# Edits to a minibinder against a DUF4397 domain-containing protein

The target was a DUF4397 domain-containing protein from Eubacteriales.

Target sequence: MNFYDCPCGCIKPCESYSYAQYAIQANPPSRSDLPMFVLFQEDKRISLSDTKIFLEPGYLYLIDFLFLATPETDSFMQITPKINGVLKLLYSFFAPTGSASRNTSASGSFTVSVMGDSTNVSFNLTYPDKVKNIDISGAVSVTMLHKIKNCSTVRPDVSIQNS

Starting binder sequence: DDNLTPQQKADIKENLTFLLRQIDNFLATGEKRYERKAYEALEQIAEHYGGIAPDYKRTFDYYIAKLEAGEDPLDVFRAAREDLQEIYDSL

This is the structural model for those sequences.
Amino acid sequence: MNFYDCPCGCIKPCESYSYAQYAIQANPPSRSDLPMFVLFQEDKRISLSDTKIFLEPGYLYLIDFLFLATPETDSFMQITPKINGVLKLLYSFFAPTGSASRNTSASGSFTVSVMGDSTNVSFNLTYPDKVKNIDISGAVSVTMLHKIKNCSTVRPDVSIQNS
Amino acid sequence: DDNLTPQQKADIKENLTFLLRQIDNFLATGEKRYERKAYEALEQIAEHYGGIAPDYKRTFDYYIAKLEAGEDPLDVFRAAREDLQEIYDSL
């Protein structure tokens, strides 16, 4: 870090932020991860490979999802985020249908602190056997909220966190 | 479970927290939505973690089979609650 590149009274605009939006339009099987495609990406710090959104380390991210689907009446779907392949049921959304409509939606919001290692996020879909094929559409928005690193007053050799 | 890493234990424990909450809500209210959430969570945990925790998967599959056989869900989840708490406490 060069001190005079960021003089006293440095303005916050020196930080750059990223965001992306991905979408799905598919009929995936139950217990599968949702395939997505790019609607837009600011840069490569947030990227997509098939079912996995990759997040560059060093930032806190906000992830929002909204999906619309048409399982059977008196049925459901459930969307469960996965972080680095780890099922996050606490972040999941259980979307039931009623007796009068096959339409339902699932939405949720959660954050991911990406410390030192690259992190991927995906969405697992489940629905009961009586649903032959689910027609699911929707989007995932990923917003970089801020850099996690402390101010440079902390020396790396004293403050290095082993994880 | 003997070869589970600390991270794997924490991940299973977090998902069991969700499951136990759904079971508790079902046992308290009798509402079908909590029964459905508990069943689905149990099945997802069994499928996702069964490969690395075969002893726990045996317990999960035992209660899944009882539910699929049509046993009274209140009775099944009441019994499952105890065994799942023991698994949780062992992690």
């Amino acid at each position: 870090m060069n001190f005079y590149d960021c003089p006293c009274g440095c303005i916050k605009p020196c930080e750059s932020y990223s965001y992306a939006q991905y979408a799905i339009q598919a009929n995936p099987p139950s217990r599968s991860d949702l395939p997505m495609f790019v609607l837009f990406q600011e840069d490569k710090r947030i990227s997509l490979s098939d079912t996995k959104i990759f997040l560059e380390p060093g930032y806190l991210y906000l992830i929002d999802f909204l999906f619309l689907a048409t399982p059977e009446t008196d049925s459901f779907m459930q969307i469960t985020p996965k972080i680095n392949g780890v099922l996050k049921l606490l972040y999941s959304f259980f979307a039931p249908t009623g007796s009068a409509s096959r339409n339902t939606s699932a939405s949720g919001s959660f954050t991911v602190s990406v410390m030192g290692d690259s992190t991927n996020v995906s969405f697992n879909l489940t629905y009961p056997d009586k649903v032959k094929n689910i027609d699911i559409s929707g989007a995932v928005s990923v917003t970089m909220l801020h850099k996690i690193k402390n101010c440079s007053t902390v020396r790396p050799d004293v403050s290095i966190q082993n994880s | 479970d003997d070869n589970l890493t600390p991270q794997q234990k924490a991940d299973i424990k977090e998902n069991l927290t969700f499951l136990l909450r759904q079971i508790d809500n079902f046992l308290a209210t009798g509402e079908k939505r909590y029964e459905r959430k508990a069943y689905e969570a149990l099945e997802q945990i069994a499928e996702h973690y069964g490969g690395i925790a075969p002893d726990y998967k045996r317990t999960f599959d035992y209660y899944i089979a009882k539910l699929e056989a049509g046993e009274d869900p209140l009775d099944v989840f009441r019994a499952a609650r105890e065994d799942l708490q023991e698994i949780y406490d062992s992690l």

All structures and binding effects were computed from models of the complex, and none was measured.

## Mutant 1: E14K

The verdict on E14K was a predicted destabilization of binding. Glu14, in binder helix 1, had formed a salt bridge with target Lys88 and rested against Leu90. With lysine there, the binder had no reliable placement, plausibly because an attracting pair of charges had become a repelling one. The start remained the running best.

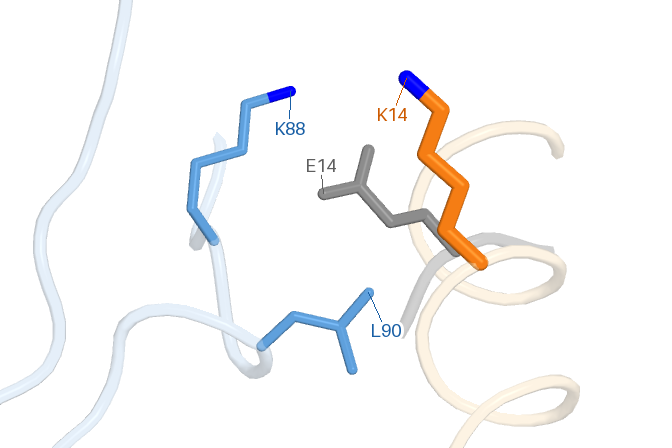
E14K beside target Lys88 and Leu90, with the old side chain gray, the new one orange and target residues blue. Here and below, any dashes link polar atoms that lie close in one sampled model; some don't hold up in repeat predictions, and the text doesn't count them.

## Mutant 2: F18M

Relative to the running best, F18M was predicted to be detrimental to binding. Phe18, in binder helix 1, had lain against Leu89 and Leu90, which sit in a helical stretch of the target. The methionine mutant docked uncertainly, suggesting that a flexible hydrophobic chain could not replace the broad, rigid ring. The edit was dropped.

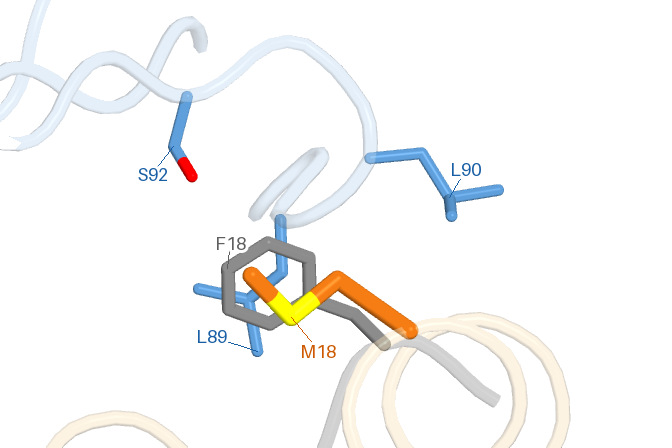
F18M with target Leu89, Leu90 and Ser92.

## Mutant 3: H48N

H48N in the binder weakened predicted binding and was set aside. His48, in binder helix 2, had leaned on Leu87 in a target loop, and the mutant gave no dependable model of the complex. The smaller asparagine may have covered that loop less well.

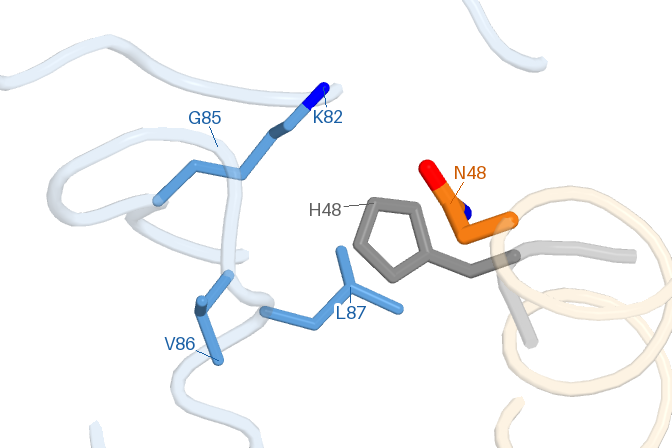
H48N with target Lys82, Gly85, Val86 and Leu87.

## Mutant 4: R36K

The complex bearing R36K was predicted to be about as tight as that of the running best. Arg36, in binder helix 2, had touched target Phe76 and Phe94, whereas lysine reached only Phe94. Binder Glu14 also lost contact with target Leu90. Another long, positive side chain apparently sufficed, but it offered no gain, so Arg36 stayed.

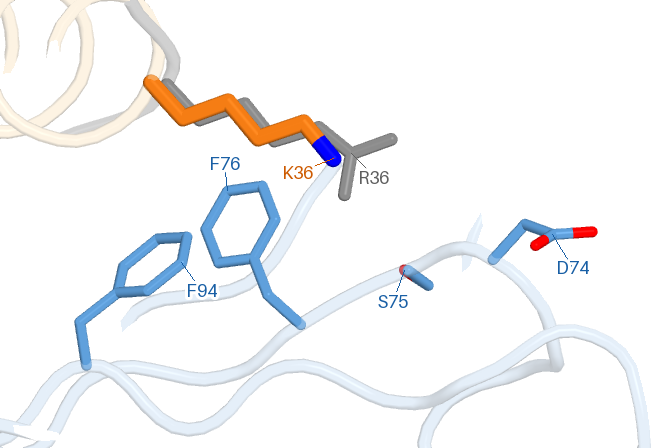
R36K with target Asp74, Ser75, Phe76 and Phe94.

## Mutant 5: E14L

For E14L, the computed verdict was destabilizing for binding. Leucine could in principle have matched the contact of binder Glu14 with target Leu90, but not its salt bridge with Lys88, and no convincing bound arrangement emerged. Hydrophobicity seemed a poor substitute for the charge, and Glu14 was kept.

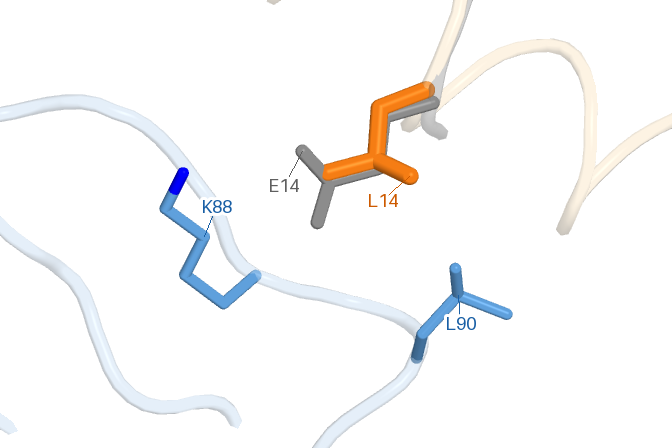
E14L with target Lys88 and Leu90.

## Mutant 6: N15W

N15W was expected to harm binding relative to the running best and was not kept. Asn15, in binder helix 1, had nestled against target Leu87 and Leu89 and hydrogen-bonded to their backbone. The mutant could not be placed with confidence. Tryptophan was probably too bulky, and it lacks the amide's ability to both donate and accept hydrogen bonds.

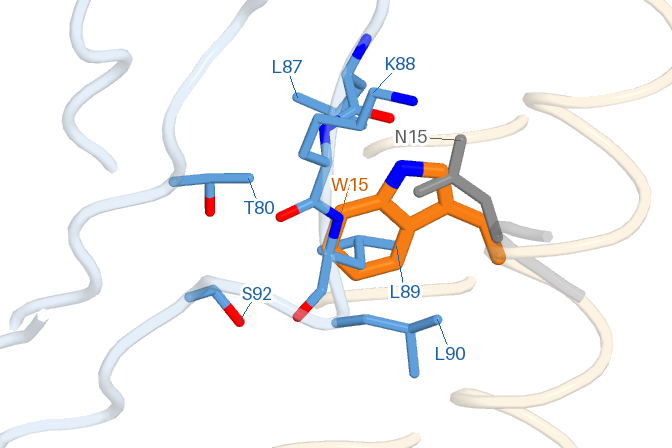
N15W laid onto the earlier design's pose, with target Leu87, Lys88, Leu89 and Leu90.

## Mutant 7: F18I

F18I in the binder weakened modelled binding, so the start stayed the running best. Where binder Phe18 had covered target Leu89 and Leu90, isoleucine left the docking unresolved. Together with the methionine result, this suggested that the leucine pair needed an aromatic face more than hydrophobicity alone.

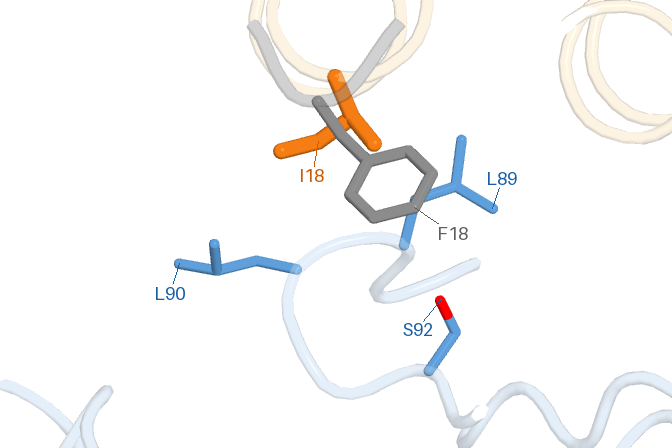
F18I with target Leu89, Leu90 and Ser92.

## Mutant 8: F18Y

The complex bearing F18Y was predicted to be far tighter than that of the running best. Binder Tyr18 preserved the ring's contacts with target Leu89 and Leu90 and added a hydrogen bond to Gln78, on a target strand. Binder Gln44 also gained a hydrogen bond to Gln78. The hydroxyl appeared to tie the hydrophobic patch to a neighboring polar site. This mutant became the running best.

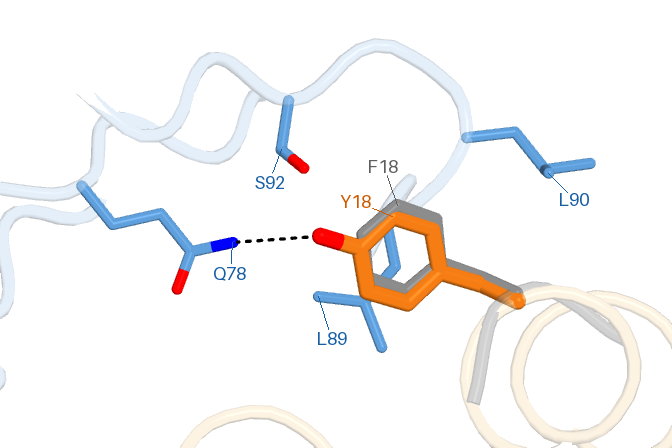
F18Y with target Gln78, Leu89, Leu90 and Ser92.

## Mutant 9: E40T

The predicted verdict on E40T was roughly neutral for binding. Glu40, in binder helix 2, had rested on target Phe76, while threonine met Thr126 instead. Binder Gln44 lost both its hydrogen bond to target Gln78 and its contact with Thr126. This region seemed able to rearrange at little cost. The edit was not carried forward.

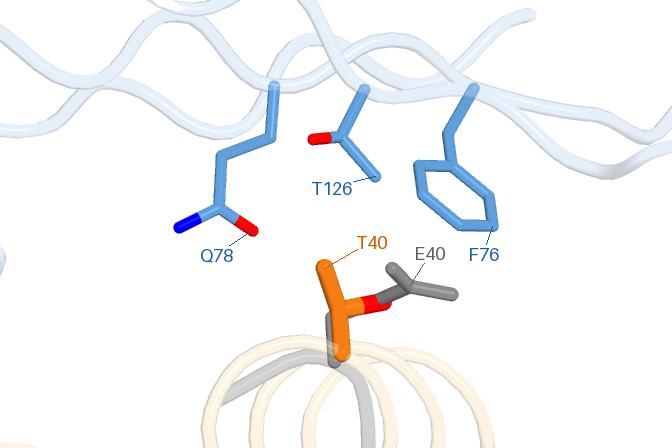
E40T with target Phe76, Gln78 and Thr126.

## Mutant 10: E43K

Relative to the running best, E43K was predicted to benefit binding. Glu43, in binder helix 2, had formed a salt bridge with target Arg31, and lysine instead put a positive charge near that arginine. Such a swap would ordinarily be unfavorable, so the contacts did not explain the gain. E43K joined F18Y in the running best.

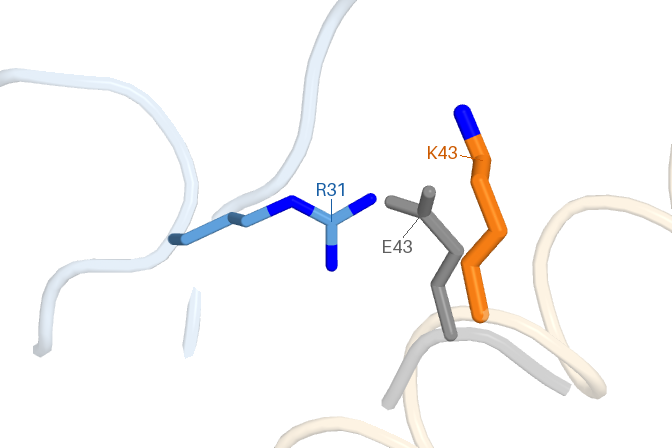
E43K with target Arg31.

## Mutant 11: Q44L

Q44L in the binder left predicted binding about as it was. Gln44, in binder helix 2, had hydrogen-bonded to target Gln78 and touched Thr126. Leucine gave up the bond, kept Thr126 and reached Arg31. Elsewhere, binder Arg36 gained contact with target Phe76, and binder His48 formed a hydrogen bond to target Lys82. The gains may have just offset the loss, and Gln44 stayed.

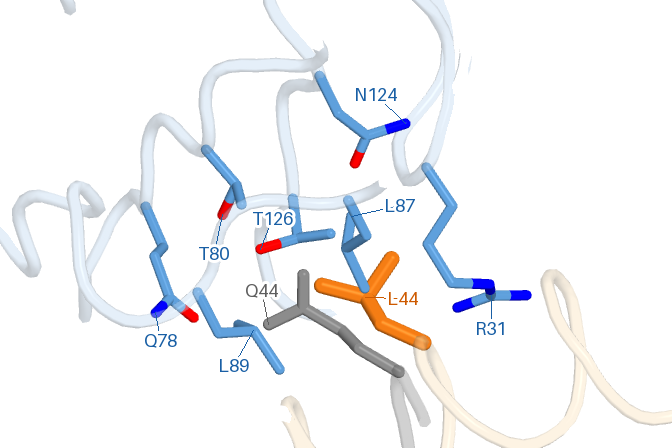
Q44L with target residues including Arg31, Gln78 and Thr126.

## Mutant 12: Y18F

The complex bearing Y18F was modelled as far looser than that of the running best. Both rings lay against target Leu89 and Leu90, though binder Gln44 lost contact with target Thr126. The tyrosine's hydrogen bond to target Gln78 was not evident in this running best, so that bond remained a tentative explanation. Still, the reversal pointed again to the hydroxyl, and Tyr18 was kept.

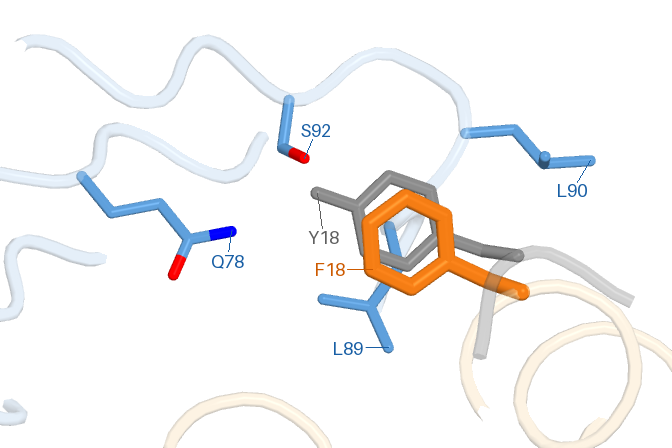
Y18F with target Gln78, Leu89, Leu90 and Ser92.

## Mutant 13: N15L

For N15L, the computed verdict was strongly destabilizing for binding. Leucine touched target Leu87 and Leu89 but could not make the hydrogen bonds that binder Asn15 had formed with their backbone. Binder Gln44 also parted from target Thr126. Since leucine is close to asparagine in size, the loss probably came from leaving backbone groups without polar partners. The edit was discarded.

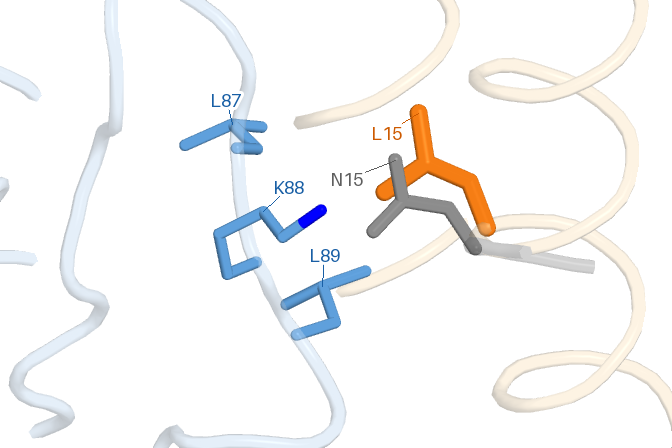
N15L with target Leu87, Lys88 and Leu89.

## Mutant 14: Y18L

Y18L was predicted to be highly detrimental to binding relative to the running best. Binder Tyr18 had sat on target Leu89 and Leu90, whereas the leucine mutant found no well-defined position on the target. Removing both ring and hydroxyl likely cost shape fit as well as polar bonding. Tyr18 stayed.

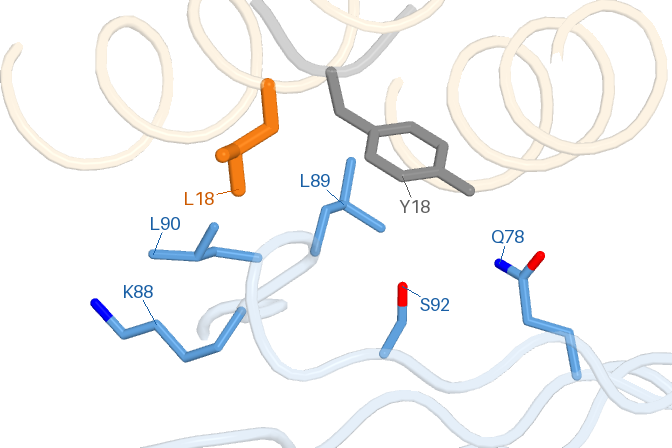
Y18L with target residues including Gln78, Leu89 and Leu90.

## Mutant 15: E14M

E14M in the binder greatly weakened predicted binding and was dropped. Methionine still lay along target Lys88 and Leu90, but the salt bridge from binder Glu14 to Lys88 was gone. A large loss despite continued packing suggested that charge pairing was this position's main contribution.

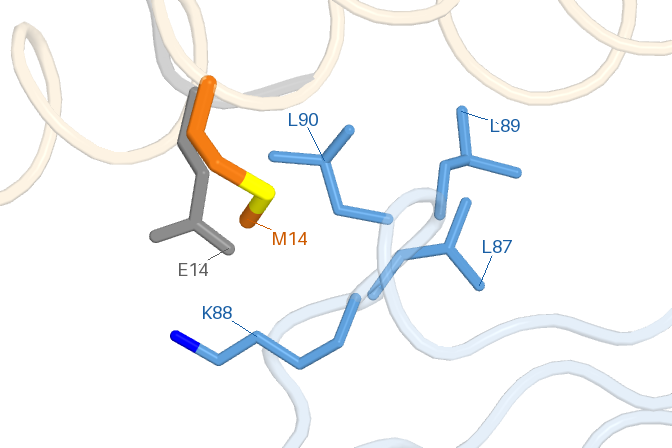
E14M with target Leu87, Lys88, Leu89 and Leu90.

## Mutant 16: E14Q

The complex bearing E14Q was expected to be looser than that of the running best. Glutamine resembles glutamate in shape but is uncharged, and it only grazed target Lys88 and Leu90, with no salt bridge. Binder Gln44 also lost contact with target Thr126. This close comparison again implicated the negative charge, and Glu14 was retained.

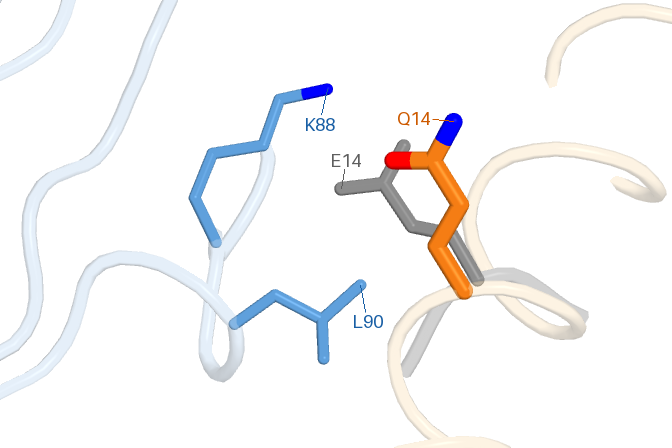
E14Q with target Lys88 and Leu90.

## Mutant 17: Y18I

The verdict on Y18I was a large predicted loss of binding. The fit of binder Tyr18 against target Leu89 and Leu90 gave way to an uncertain docking. Short, branched isoleucine presumably could neither cover the leucines as the ring had nor reach toward target Gln78. The running best was unchanged.

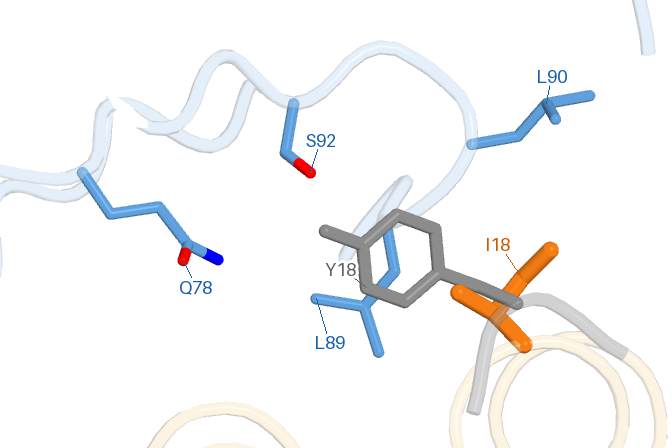
Y18I with target Gln78, Leu89, Leu90 and Ser92.

## Mutant 18: Y49F

Relative to the running best, Y49F was predicted to be beneficial for binding. Tyr49, in binder helix 2, had only brushed target Val86 and Leu87, and phenylalanine made no consistent contact with the target. Neighboring binder His48, however, gained contact with Val86. The effect may have been indirect, with loss of the hydroxyl letting His48 settle against the loop. The edit was carried forward.

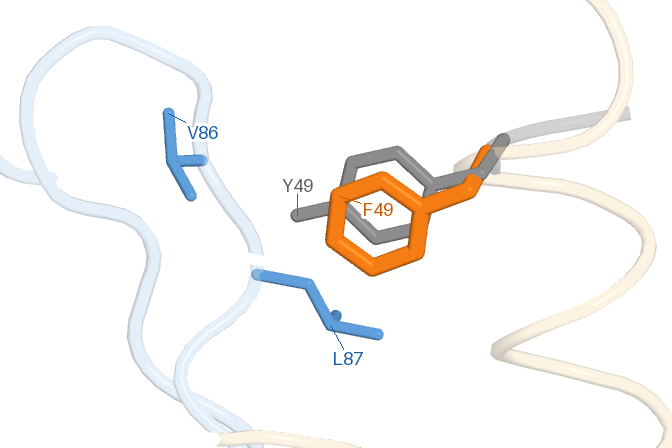
Y49F with target Val86 and Leu87.

## F18Y, E43K and Y49F together

The best design overall carried F18Y, E43K and Y49F. It was predicted to bind far better than the start, and its interface was modelled with confidence.

Final binder sequence: DDNLTPQQKADIKENLTYLLRQIDNFLATGEKRYERKAYEALKQIAEHFGGIAPDYKRTFDYYIAKLEAGEDPLDVFRAAREDLQEIYDSL

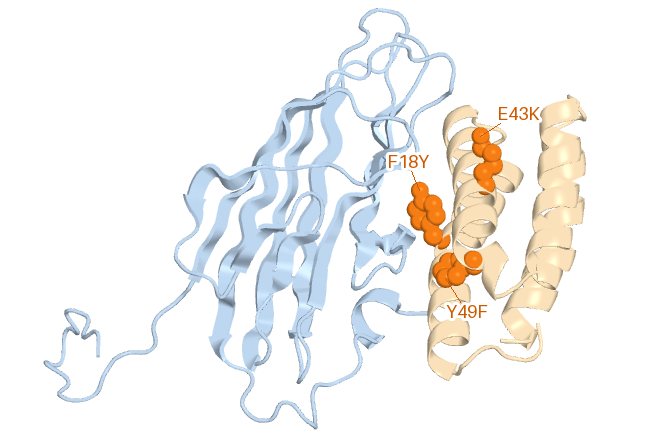
The whole final complex, with the target pale blue, the binder pale orange and the side chains changed by F18Y, E43K and Y49F as orange spheres.

## What the predictions favored

Binder helix 1 appeared to carry the interface, against target Leu87 to Leu90. The predictions favored a negative charge at binder position 14 to pair with target Lys88, and a small amide at 15 to bond with the backbone of target Leu87 and Leu89. At 18 they favored tyrosine, whose ring covered target Leu89 and Leu90 and whose hydroxyl reached Gln78 in the final model.

On binder helix 2, histidine was preferred to asparagine at 48, where it ended up against target Val86 and Leu87 and bonded to the backbone of Gly85 and Leu87. Phenylalanine was preferred to tyrosine at 49, while positions 36, 40 and 44 each tolerated the one substitution tried. Lysine outranked glutamate at 43 for unclear reasons, although target Arg31 still had a salt-bridge partner in the final model, binder Glu47.

The predictions argued against a neutral or positive residue at binder position 14, a bulky or nonpolar one at 15, and any loss of the ring or hydroxyl at 18. Although this target surface is rich in leucines, replacing the binder's polar groups at those positions with hydrophobic side chains consistently lowered predicted binding.